Client: How does an antibody grip a surface where positive charges, aromatic rings and exposed loop backbone lie side by side? My target is the antitoxin component of a toxin-antitoxin system, an Xre family protein from Eubacteriales.

The target sequence is: MTDGAALRDWIKSRGFTLKYVSGCLGITPQGLWKKLDGETEFKASEIATFVATLGMSTQVRDTIFFKQNVELKSTNKIEED

The starting antibody Fv is: VH: QVQLQQSDAELVKPGASVKISCKASGYTFTGFYMHWAKQKPEQGLEWIGYIEPDEGDTKYNEKFKGKATLTADKSSSTAYMQLNSLTSEDSAVYFCKRNHKGHWGQGTTLTVSS VL: DIQMTQSPASLSVSVGETVTITCRASENIKNELAWYQQKQGKSPQLLVYAASRLNDGVPSRFSGSGSGTQYSLKINSLQSEDFGSYYCQHELNLPYTFGGGTRLEIK

In silico complex, binder last:
């Protein structure tokens, strides 16, 4: 489950507009807004783009995109497409 | 090449207002937030706020609300910061910056003479 | 607001030495930390973002590390052009506060 508020904050802290980010993801700005609001889920390829192209740390990636309801001991959980 | 060109140094009297400009070139102006920072001589840096230059949305450090007003003109790729009700505490160097890849303007020195 | 405590405030060192500058955040900032270098009379220049990623064109003698609330900038084999001031800044949430700075001077 994506933390949309944390992701919006991260995008702004890195200096990107939502228009720029949506272009990097290959989606429309409205499509990105829906994902940020939780109406649709981010695809694995989109999450990878945050790391590879937009410079997100793997710690921030895990915190934002991979909800941790309990402490993970052996595996990282990934949102299903 | 990304460049942020700021307006010239200002010398003003207490109570006045100034408007500092930051002209961007070498990148898509509306793709990136523009930030502003303050630096007093021999002091650290303070973050003032940012503007989203396409839609004009702003956020401010609480310390600078009412002091600073950020605007942008996307047709000229220029961001502006207006500082109001100036006092000697406002004497500083002011920078614009694009956080992505750390591009800064050259700084604008403001001197408020008492 | 997240407070950034930077140390030392100043340091006198010789060319060729290894220097470590630290930054402590008042809360977990999740590696959302940048390091800047400012030479006297110049604008700051980004060295490191996301705690450990070098900005384009920054020499490999610079490295960032840390997690949670504790972060460091290391300069190996210091060069004459490395003297100046260094600042950390967190980028987690508003306001994006800076550390107080470290002045690095020639011994």
């Amino acid at each position: 489950m994506t933390d949309g508020a944390a992701l919006r904050d991260w995008i702004k802290s890195r200096g990107f507009t939502l228009k720029y980010v949506s272009g990097c993801l290959g989606i429309t700005p409205q499509g990105l807004w829906k994902k940020l609001d939780g109406e649709t889920e981010f695809k694995a390829s989109e999450i990878a783009t945050f790391v590879a192209t937009l410079g997100m740390s793997t710690q921030v990636r895990d915190t934002i995109f991979f909800k941790q309801n309990v402490e993970l001991k052996s595996t990282n959980k990934i949102e299903e497409d | 090449q990304v460049q942020l060109q700021q307006s010239d140094a200002e010398l003003v009297k207490p109570g006045a207002s100034v408007k500092i400009s930051c002209k961007a070139s070498g990148y898509t102006f509306t793709g990136f937030y523009m930030h502003w920072a303050k630096q007093k001589p021999e002091q650290g840096l303070e973050w003032i706020g940012y503007i989203e230059p396409d839609e004009g949305d702003t956020k401010y450090n609480e310390k600078f609300k009412g002091k600073a007003t950020l605007t942008a003109d996307k047709s000229s790729s220029t961001a502006y910061m207006q500082l109001n009700s100036l006092t000697s505490e406002d004497s500083a160097v002011y920078f614009c910056k694009r956080n992505h890849k750390g591009h800064w303007g050259q700084g604008t020195t403001l001197t408020v003479s008492s | 607001d997240i407070q950034m405590t930077q140390s030392p405030a100043s340091l006198s060192v010789s060319v060729g030495e290894t220097v470590t500058i630290t930054c402590r955040a008042s809360e977990n900032i999740k590696n959302e930390l940048a390091w800047y270098q400012q030479k006297q009379g110049k604008s700051p220049q980004l060295l490191v973002y996301a705690a450990s990623r070098l900005n384009d064109g920054v020499p490999s003698r610079f490295s960032g590390s840390g997690s949670g609330t504790q972060y460091s900038l290391k300069i190996n084999s210091l060069q004459s052009e490395d003297f100046g001031s260094y600042y950390c800044q967190h980028e987690l949430n508003l306001p994006y506060t800076f550390g107080g700075g470290t002045r690095l001077e020639i011994k």

Consultant: Polar groups give up water when buried and need replacement partners, while rings need a snug fit. All the structures I describe, and every gain, loss or tie, are computed rather than measured. Numbering is sequential along each chain.

Client: Summarise the binding consequence of heavy-chain D54A with light-chain K30W.

Consultant: Predicted binding is reduced. In the parent sequence, D54 in CDR-H2 forms a salt bridge with target K19, and K30 in CDR-L1 grazes target S57, Q59, V60 and T63. The new design has no reliable modelled pose, so I cannot separate the lost charge pair from the added bulk. Neither mutation stays.

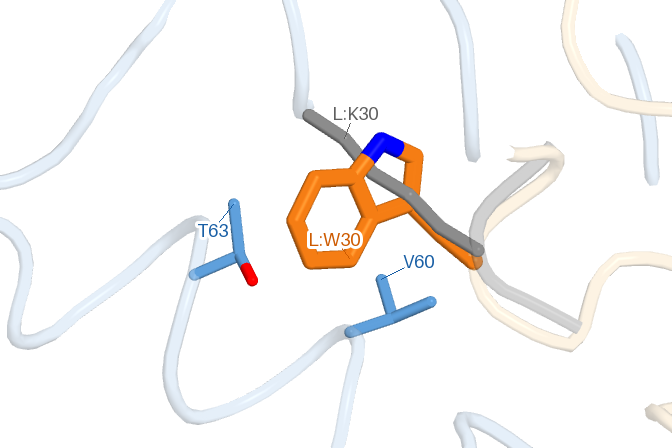
Light-chain K30W near target V60 and T63, with the old side chain gray, the new one orange and target residues blue. Each close-up shows one of several predicted models, with close polar atoms joined by dashes; the text counts only contacts that most of the models share.

Client: With heavy-chain H100Y, would the antibody lose grip?

Consultant: No, its predicted grip stays about the same. Either ring at this CDR-H3 position rests against target F16, so the larger one seems to add little. Light-chain R53 also loses its hydrogen bond to the target's M56 backbone. The parent sequence stands.

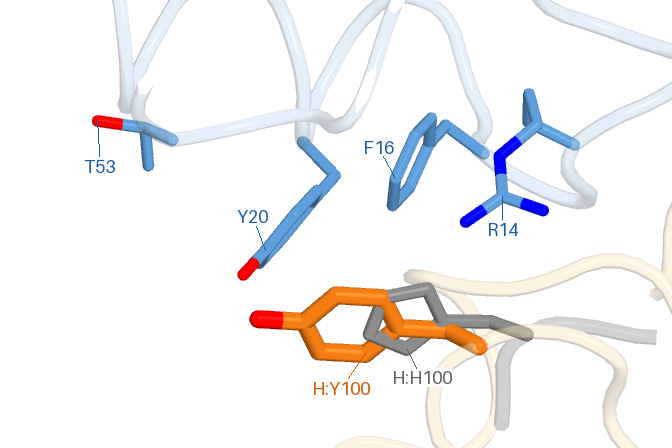
Heavy-chain H100Y with target R14, F16, Y20 and T53.

Client: Tell me plainly whether heavy-chain T30N helps or harms.

Consultant: Neither, really, in the prediction. T30 in CDR-H1 makes a backbone hydrogen bond to target T17, whereas asparagine only brushes that residue. The bond appears dispensable, but nothing is gained, so threonine stays.

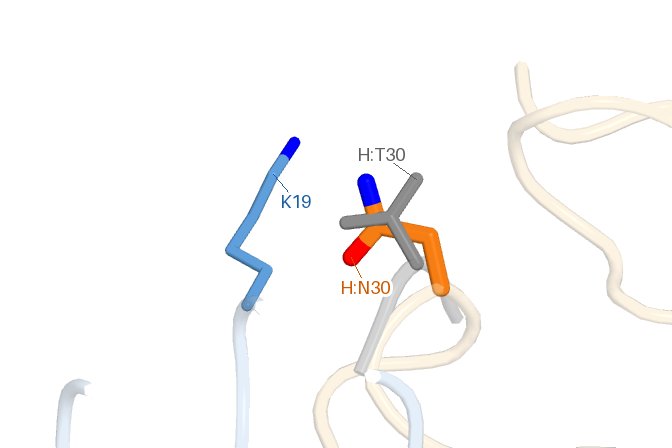
Heavy-chain T30N beside target K19.

Client: Does heavy-chain N99E with light-chain E91D hold on as well as before?

Consultant: No, it is expected to hold less well. N99 in CDR-H3 hydrogen-bonds to the target's S13 backbone, while E91 in CDR-L3 has a backbone hydrogen bond to target S13 and a salt bridge with target R14. No dependable pose emerges afterwards. Glutamate lacks asparagine's hydrogen-bond donor and aspartate shortens the acid's reach, so either could be responsible. Both are dropped.

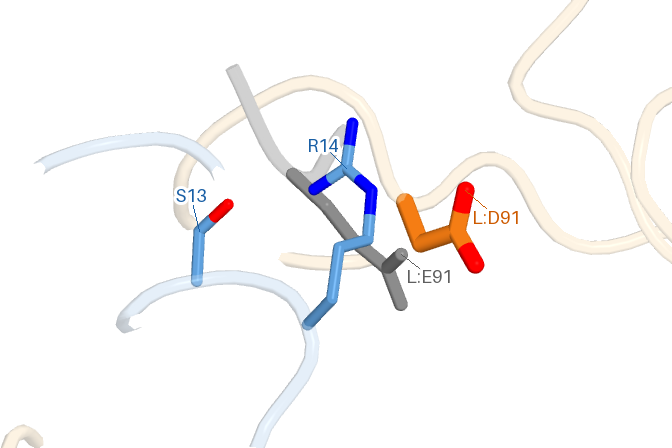
Light-chain E91D with target S13 and R14.

Client: Compare heavy-chain Y50R with the parent sequence: which binds more tightly?

Consultant: The parent sequence is predicted to, and it stays. Y50 in CDR-H2 only skims target K12, and with arginine the complex cannot be placed with confidence. A positive charge beside that lysine may be repelled, though I have no new contacts to confirm it.

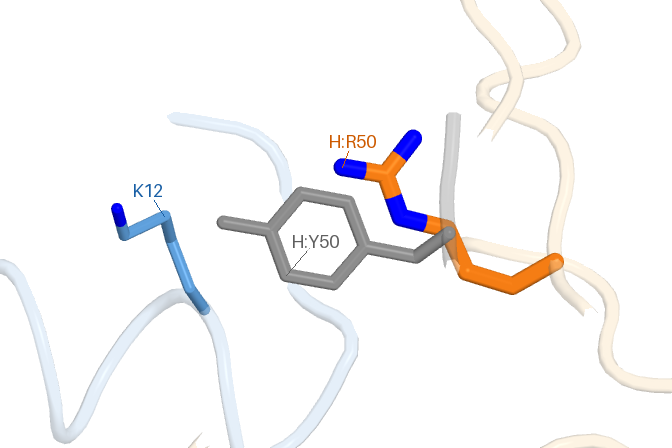
Heavy-chain Y50R beside target K12.

Client: Would I regret ordering heavy-chain G31D?

Consultant: No, predicted binding improves greatly. Glycine in CDR-H1 already hydrogen-bonds through its backbone to target T17. Aspartate keeps that bonding, adds a salt bridge with target K19 and lies against target Y20. Heavy-chain T30 now bonds to target K19 too, while light-chain K30 meets target V60 and light-chain E32 bonds to the target's S57 backbone. A small polar side chain seems to use space that glycine leaves empty. This becomes the parent sequence.

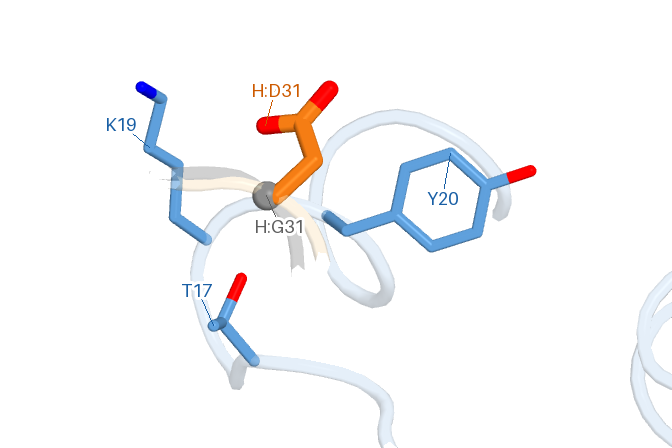
Heavy-chain G31D with target T17, K19 and Y20.

Client: What is the binding consequence of heavy-chain F32Y with light-chain R53V?

Consultant: Computed binding is reduced. Tyrosine in CDR-H1 keeps phenylalanine's contacts with target F16 and Y20. R53 in CDR-L2 touches target V51 and hydrogen-bonds to its backbone, whereas valine makes no lasting contact. The heavy-chain D31 salt bridge also goes, along with the recently gained light-chain contacts. Losing arginine's reach is a plausible cause, but the mutations are not separated, and neither is kept.

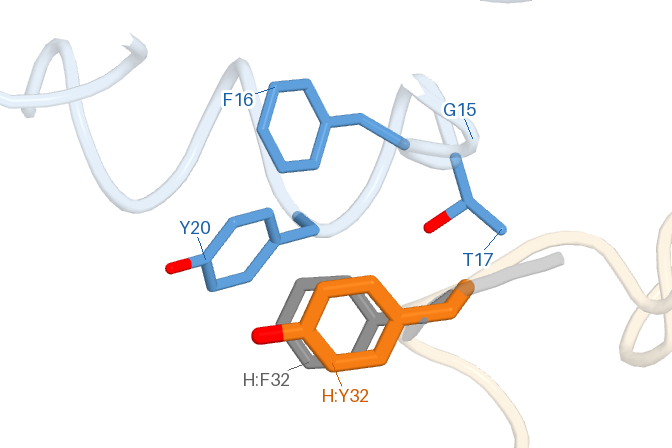
Heavy-chain F32Y with target G15, F16, T17 and Y20.

Client: Would light-chain K30E loosen the grip?

Consultant: Yes, the modelled grip loosens. Lysine makes a backbone hydrogen bond to target S57 and leans on target V60, and glutamate scarcely reaches either. Light-chain E32 gains a salt bridge with target R14 but loses its bond to the target's S57 backbone, and heavy-chain D31 loses its salt bridge. The charge reversal may unsettle the wider interface, so lysine stays.

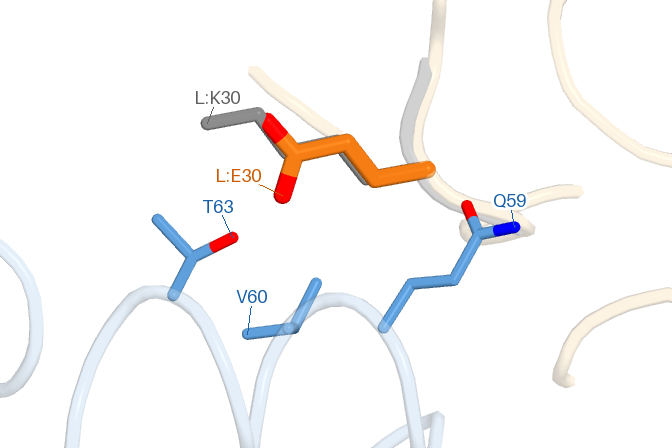
Light-chain K30E with target Q59, V60 and T63.

Client: Do heavy-chain Y33S and E52D together help or harm?

Consultant: They help, according to the prediction. Y33 in CDR-H1 spreads over target K12, G15, F16 and T17. Serine touches only G15 and preserves the backbone-to-backbone hydrogen bond to it. In CDR-H2, E52 lies against target T17, whereas D52 forms a salt bridge with target K12, as heavy-chain E55 and D57 now do. Removing the ring may let the loops settle closer, though this design cannot divide the credit. Both mutations enter the parent sequence.

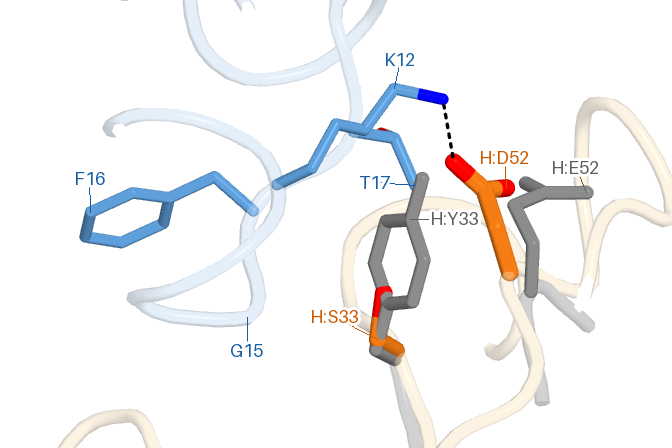
Heavy-chain Y33S and E52D with target K12, G15, F16 and T17.

Client: Does light-chain Y49P still hold the target as well?

Consultant: No, its predicted hold is weaker. This framework tyrosine rests on target G55, and proline has no persistent contact. Light-chain N31 also leaves target Q59, and light-chain R53 loses its bond to the target's V51 backbone. Proline removes the aromatic surface and may distort the approach to CDR-L2. Tyrosine stays.

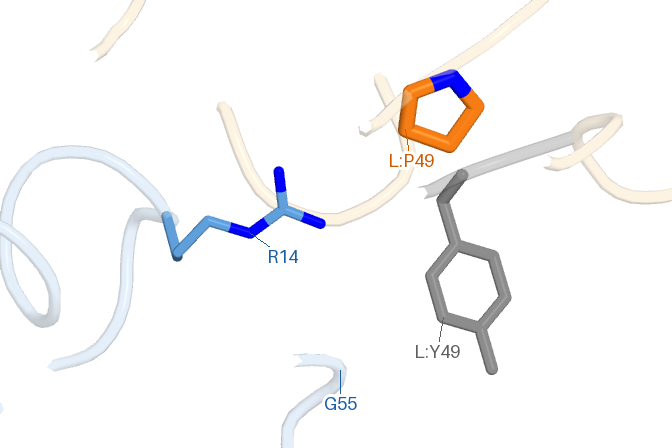
Light-chain Y49P with target R14 and G55.

Client: Which binds more tightly, heavy-chain D31G or the parent sequence?

Consultant: The parent sequence, by a large predicted margin. Glycine retains the backbone bonding to target T17 but gives up the salt bridge with target K19 and the contact with target Y20. Heavy-chain T30 lets go of that lysine too. Backbone bonding alone appears insufficient here, so aspartate stays.

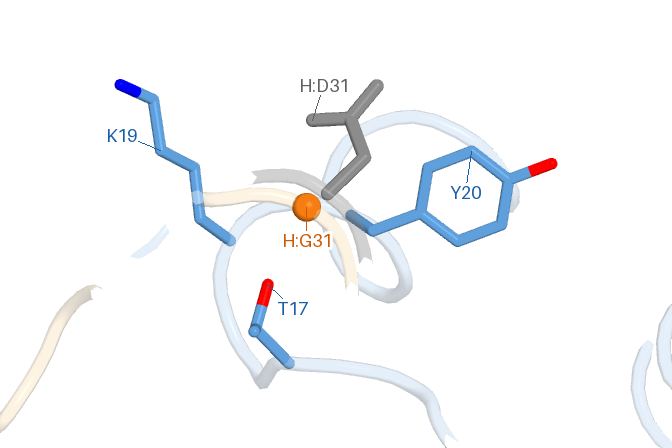
Heavy-chain D31G with target T17, K19 and Y20.

Client: Is light-chain Y96L something I'd regret ordering?

Consultant: No, it improves computed binding. Tyrosine in CDR-L3 touches target S13 and hydrogen-bonds to its backbone. Leucine keeps only the touch, but light-chain L94 now meets target S13 and light-chain E32 settles against target W10. I infer that a closer fit outweighs the lost bond. Leucine joins the parent sequence.

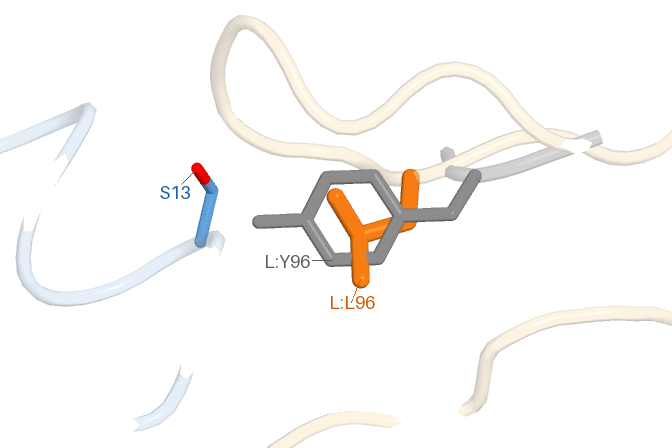
Light-chain Y96L beside target S13.

Client: Summarise what heavy-chain S33I with light-chain K30I does to binding.

Consultant: It reduces predicted binding. I33 keeps the backbone bond to target G15 and spreads onto target K12, F16 and T17, much as tyrosine does. I30 retains target V60 and T63 but loses target Q59 and the backbone bond to target S57. Either crowding at the first position or losing lysine at the second could explain it. Neither is kept.

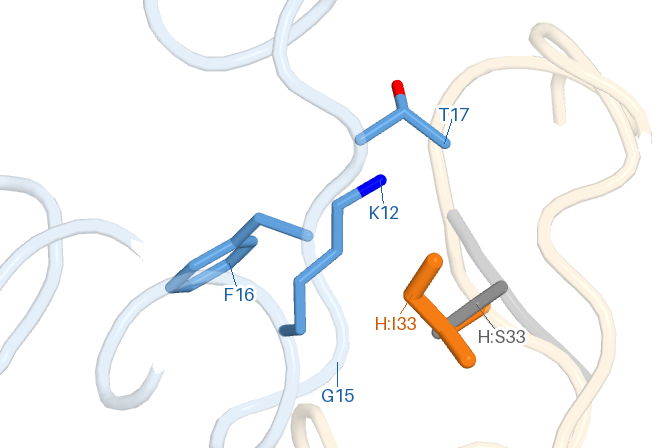
Heavy-chain S33I with target K12, G15, F16 and T17.

Client: Would heavy-chain D31S with D54Y lose grip?

Consultant: No, the expected grip is about the same. S31 loses the salt bridge with target K19 but keeps the backbone bonding to target T17 and the contact with target Y20. Y54 touches target T17 and K19, as aspartate does, and extends to target P29. Either tyrosine compensates, or having a side chain against target Y20 matters more than the charge. The parent sequence stands.

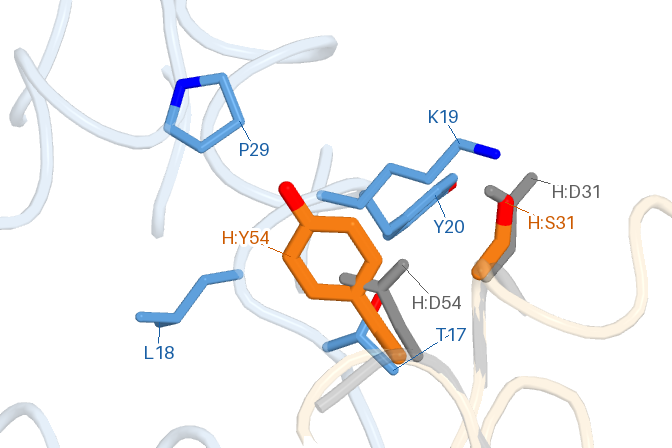
Heavy-chain D31S and D54Y with target T17, L18, K19, Y20 and P29.

Client: Plainly, does heavy-chain D52Y help or harm?

Consultant: Neither, as modelled. Tyrosine still touches target T17, and trades the salt bridge with target K12 for contact with target F16 and a hydrogen bond to its backbone. Heavy-chain T30 loses its bonds to target T17 and K19. Gains and losses may cancel, and aspartate stays.

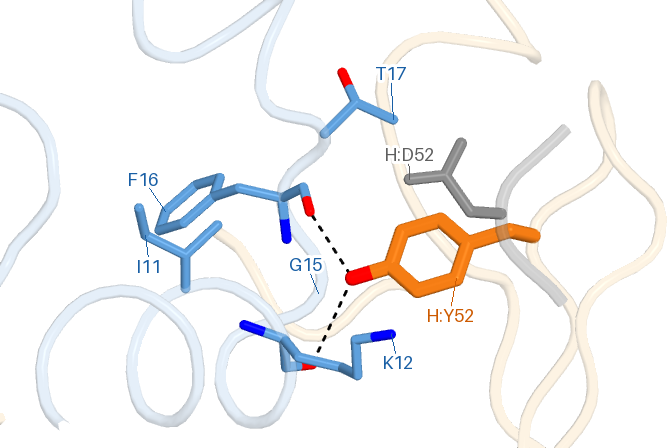
Heavy-chain D52Y with target I11, K12, G15, F16 and T17.

Client: Does heavy-chain D57L with light-chain E32T hold on as well?

Consultant: Yes, about as well in the prediction. Leucine in CDR-H2 loses the salt bridge with target K12, and so do heavy-chain D52 and E55. Threonine in CDR-L1 merely grazes target W10 and V60, giving up glutamate's hydrogen bonds to target W10 and S57 and its salt bridge with target R14. The contacts do not explain why this costs so little. Neither mutation is adopted.

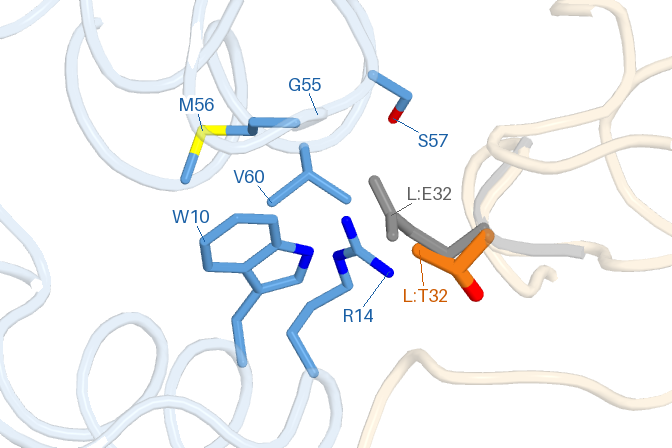
Light-chain E32T with target W10, R14, G55, M56, S57 and V60.

Client: Compare heavy-chain S33T plus light-chain L92I with the parent sequence.

Consultant: Their predicted binding looks equivalent. Threonine keeps serine's contacts and adds a hydrogen bond to the target's G15 backbone. In CDR-L3, leucine skims target W10, S13 and V60, while isoleucine sits more firmly on V60. These modest changes seem tolerated, but the parent sequence stays.

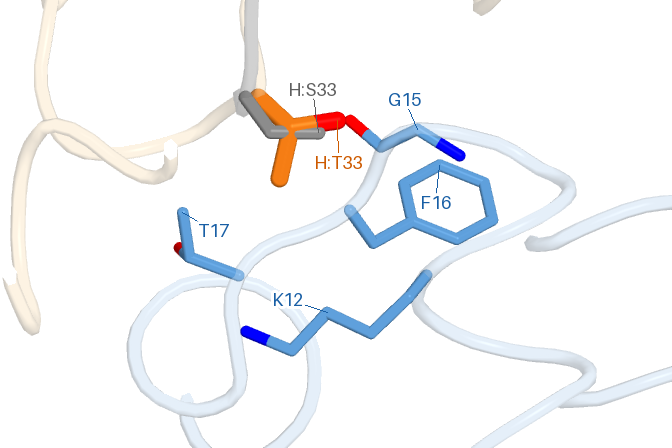
Heavy-chain S33T with target K12, G15, F16 and T17.

Client: Would I regret heavy-chain D52E?

Consultant: Not really; predicted binding is essentially unchanged. Glutamate only brushes target K12 and F16, losing aspartate's salt bridge and its contact with target T17. Heavy-chain D54 also leaves target T17 and K19. Since this reversal costs so little, the earlier paired gain probably owes more to heavy-chain Y33S. Aspartate stays.

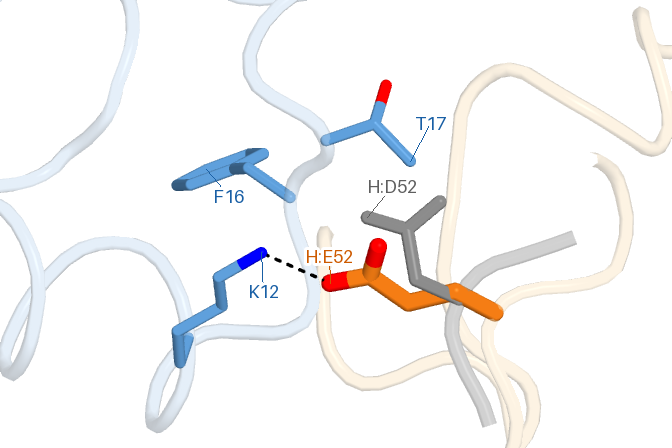
Heavy-chain D52E with target K12, F16 and T17.

Client: Which design comes out best overall?

Consultant: The one carrying heavy-chain G31D, Y33S and E52D with light-chain Y96L. It is predicted to bind far better than the start, with a confidently modelled interface.

Its sequence is: VH: QVQLQQSDAELVKPGASVKISCKASGYTFTDFSMHWAKQKPEQGLEWIGYIDPDEGDTKYNEKFKGKATLTADKSSSTAYMQLNSLTSEDSAVYFCKRNHKGHWGQGTTLTVSS VL: DIQMTQSPASLSVSVGETVTITCRASENIKNELAWYQQKQGKSPQLLVYAASRLNDGVPSRFSGSGSGTQYSLKINSLQSEDFGSYYCQHELNLPLTFGGGTRLEIK

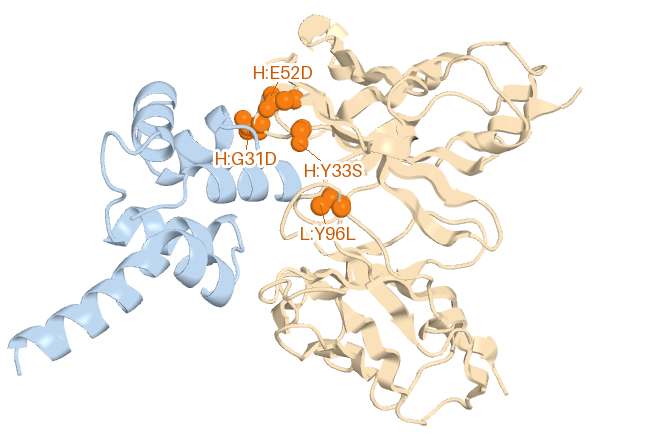
The whole final complex, with the target pale blue, the binder pale orange and side chains that differ from the start as orange spheres.

Client: So what does this target want from a binder?

Consultant: The predictions favor a heavy-chain CDR-H1 that pairs its backbone with target G15 and T17. Heavy-chain position 31 wants a small polar side chain beside target K19 and Y20, with aspartate best supported. Heavy-chain position 33 suits serine, or probably threonine. Rings at heavy-chain positions 32 and 100 cover target F16. The CDR-H2 acids complement target K12, but those salt bridges appear replaceable.

On the light chain, the predictions favor leucine at 96 against target S13, lysine at 30 beside target S57 and V60, and tyrosine at 49 over target G55. On weaker evidence from paired mutations, keep heavy-chain N99 and light-chain E91 near target S13 and R14, and light-chain R53 reaching the target's backbone.

Avoid glycine at heavy-chain 31, arginine at heavy-chain 50, glutamate at light-chain 30 and proline at light-chain 49. Be wary of bulk at heavy-chain 33, where touching more of the target does not bring better predicted binding.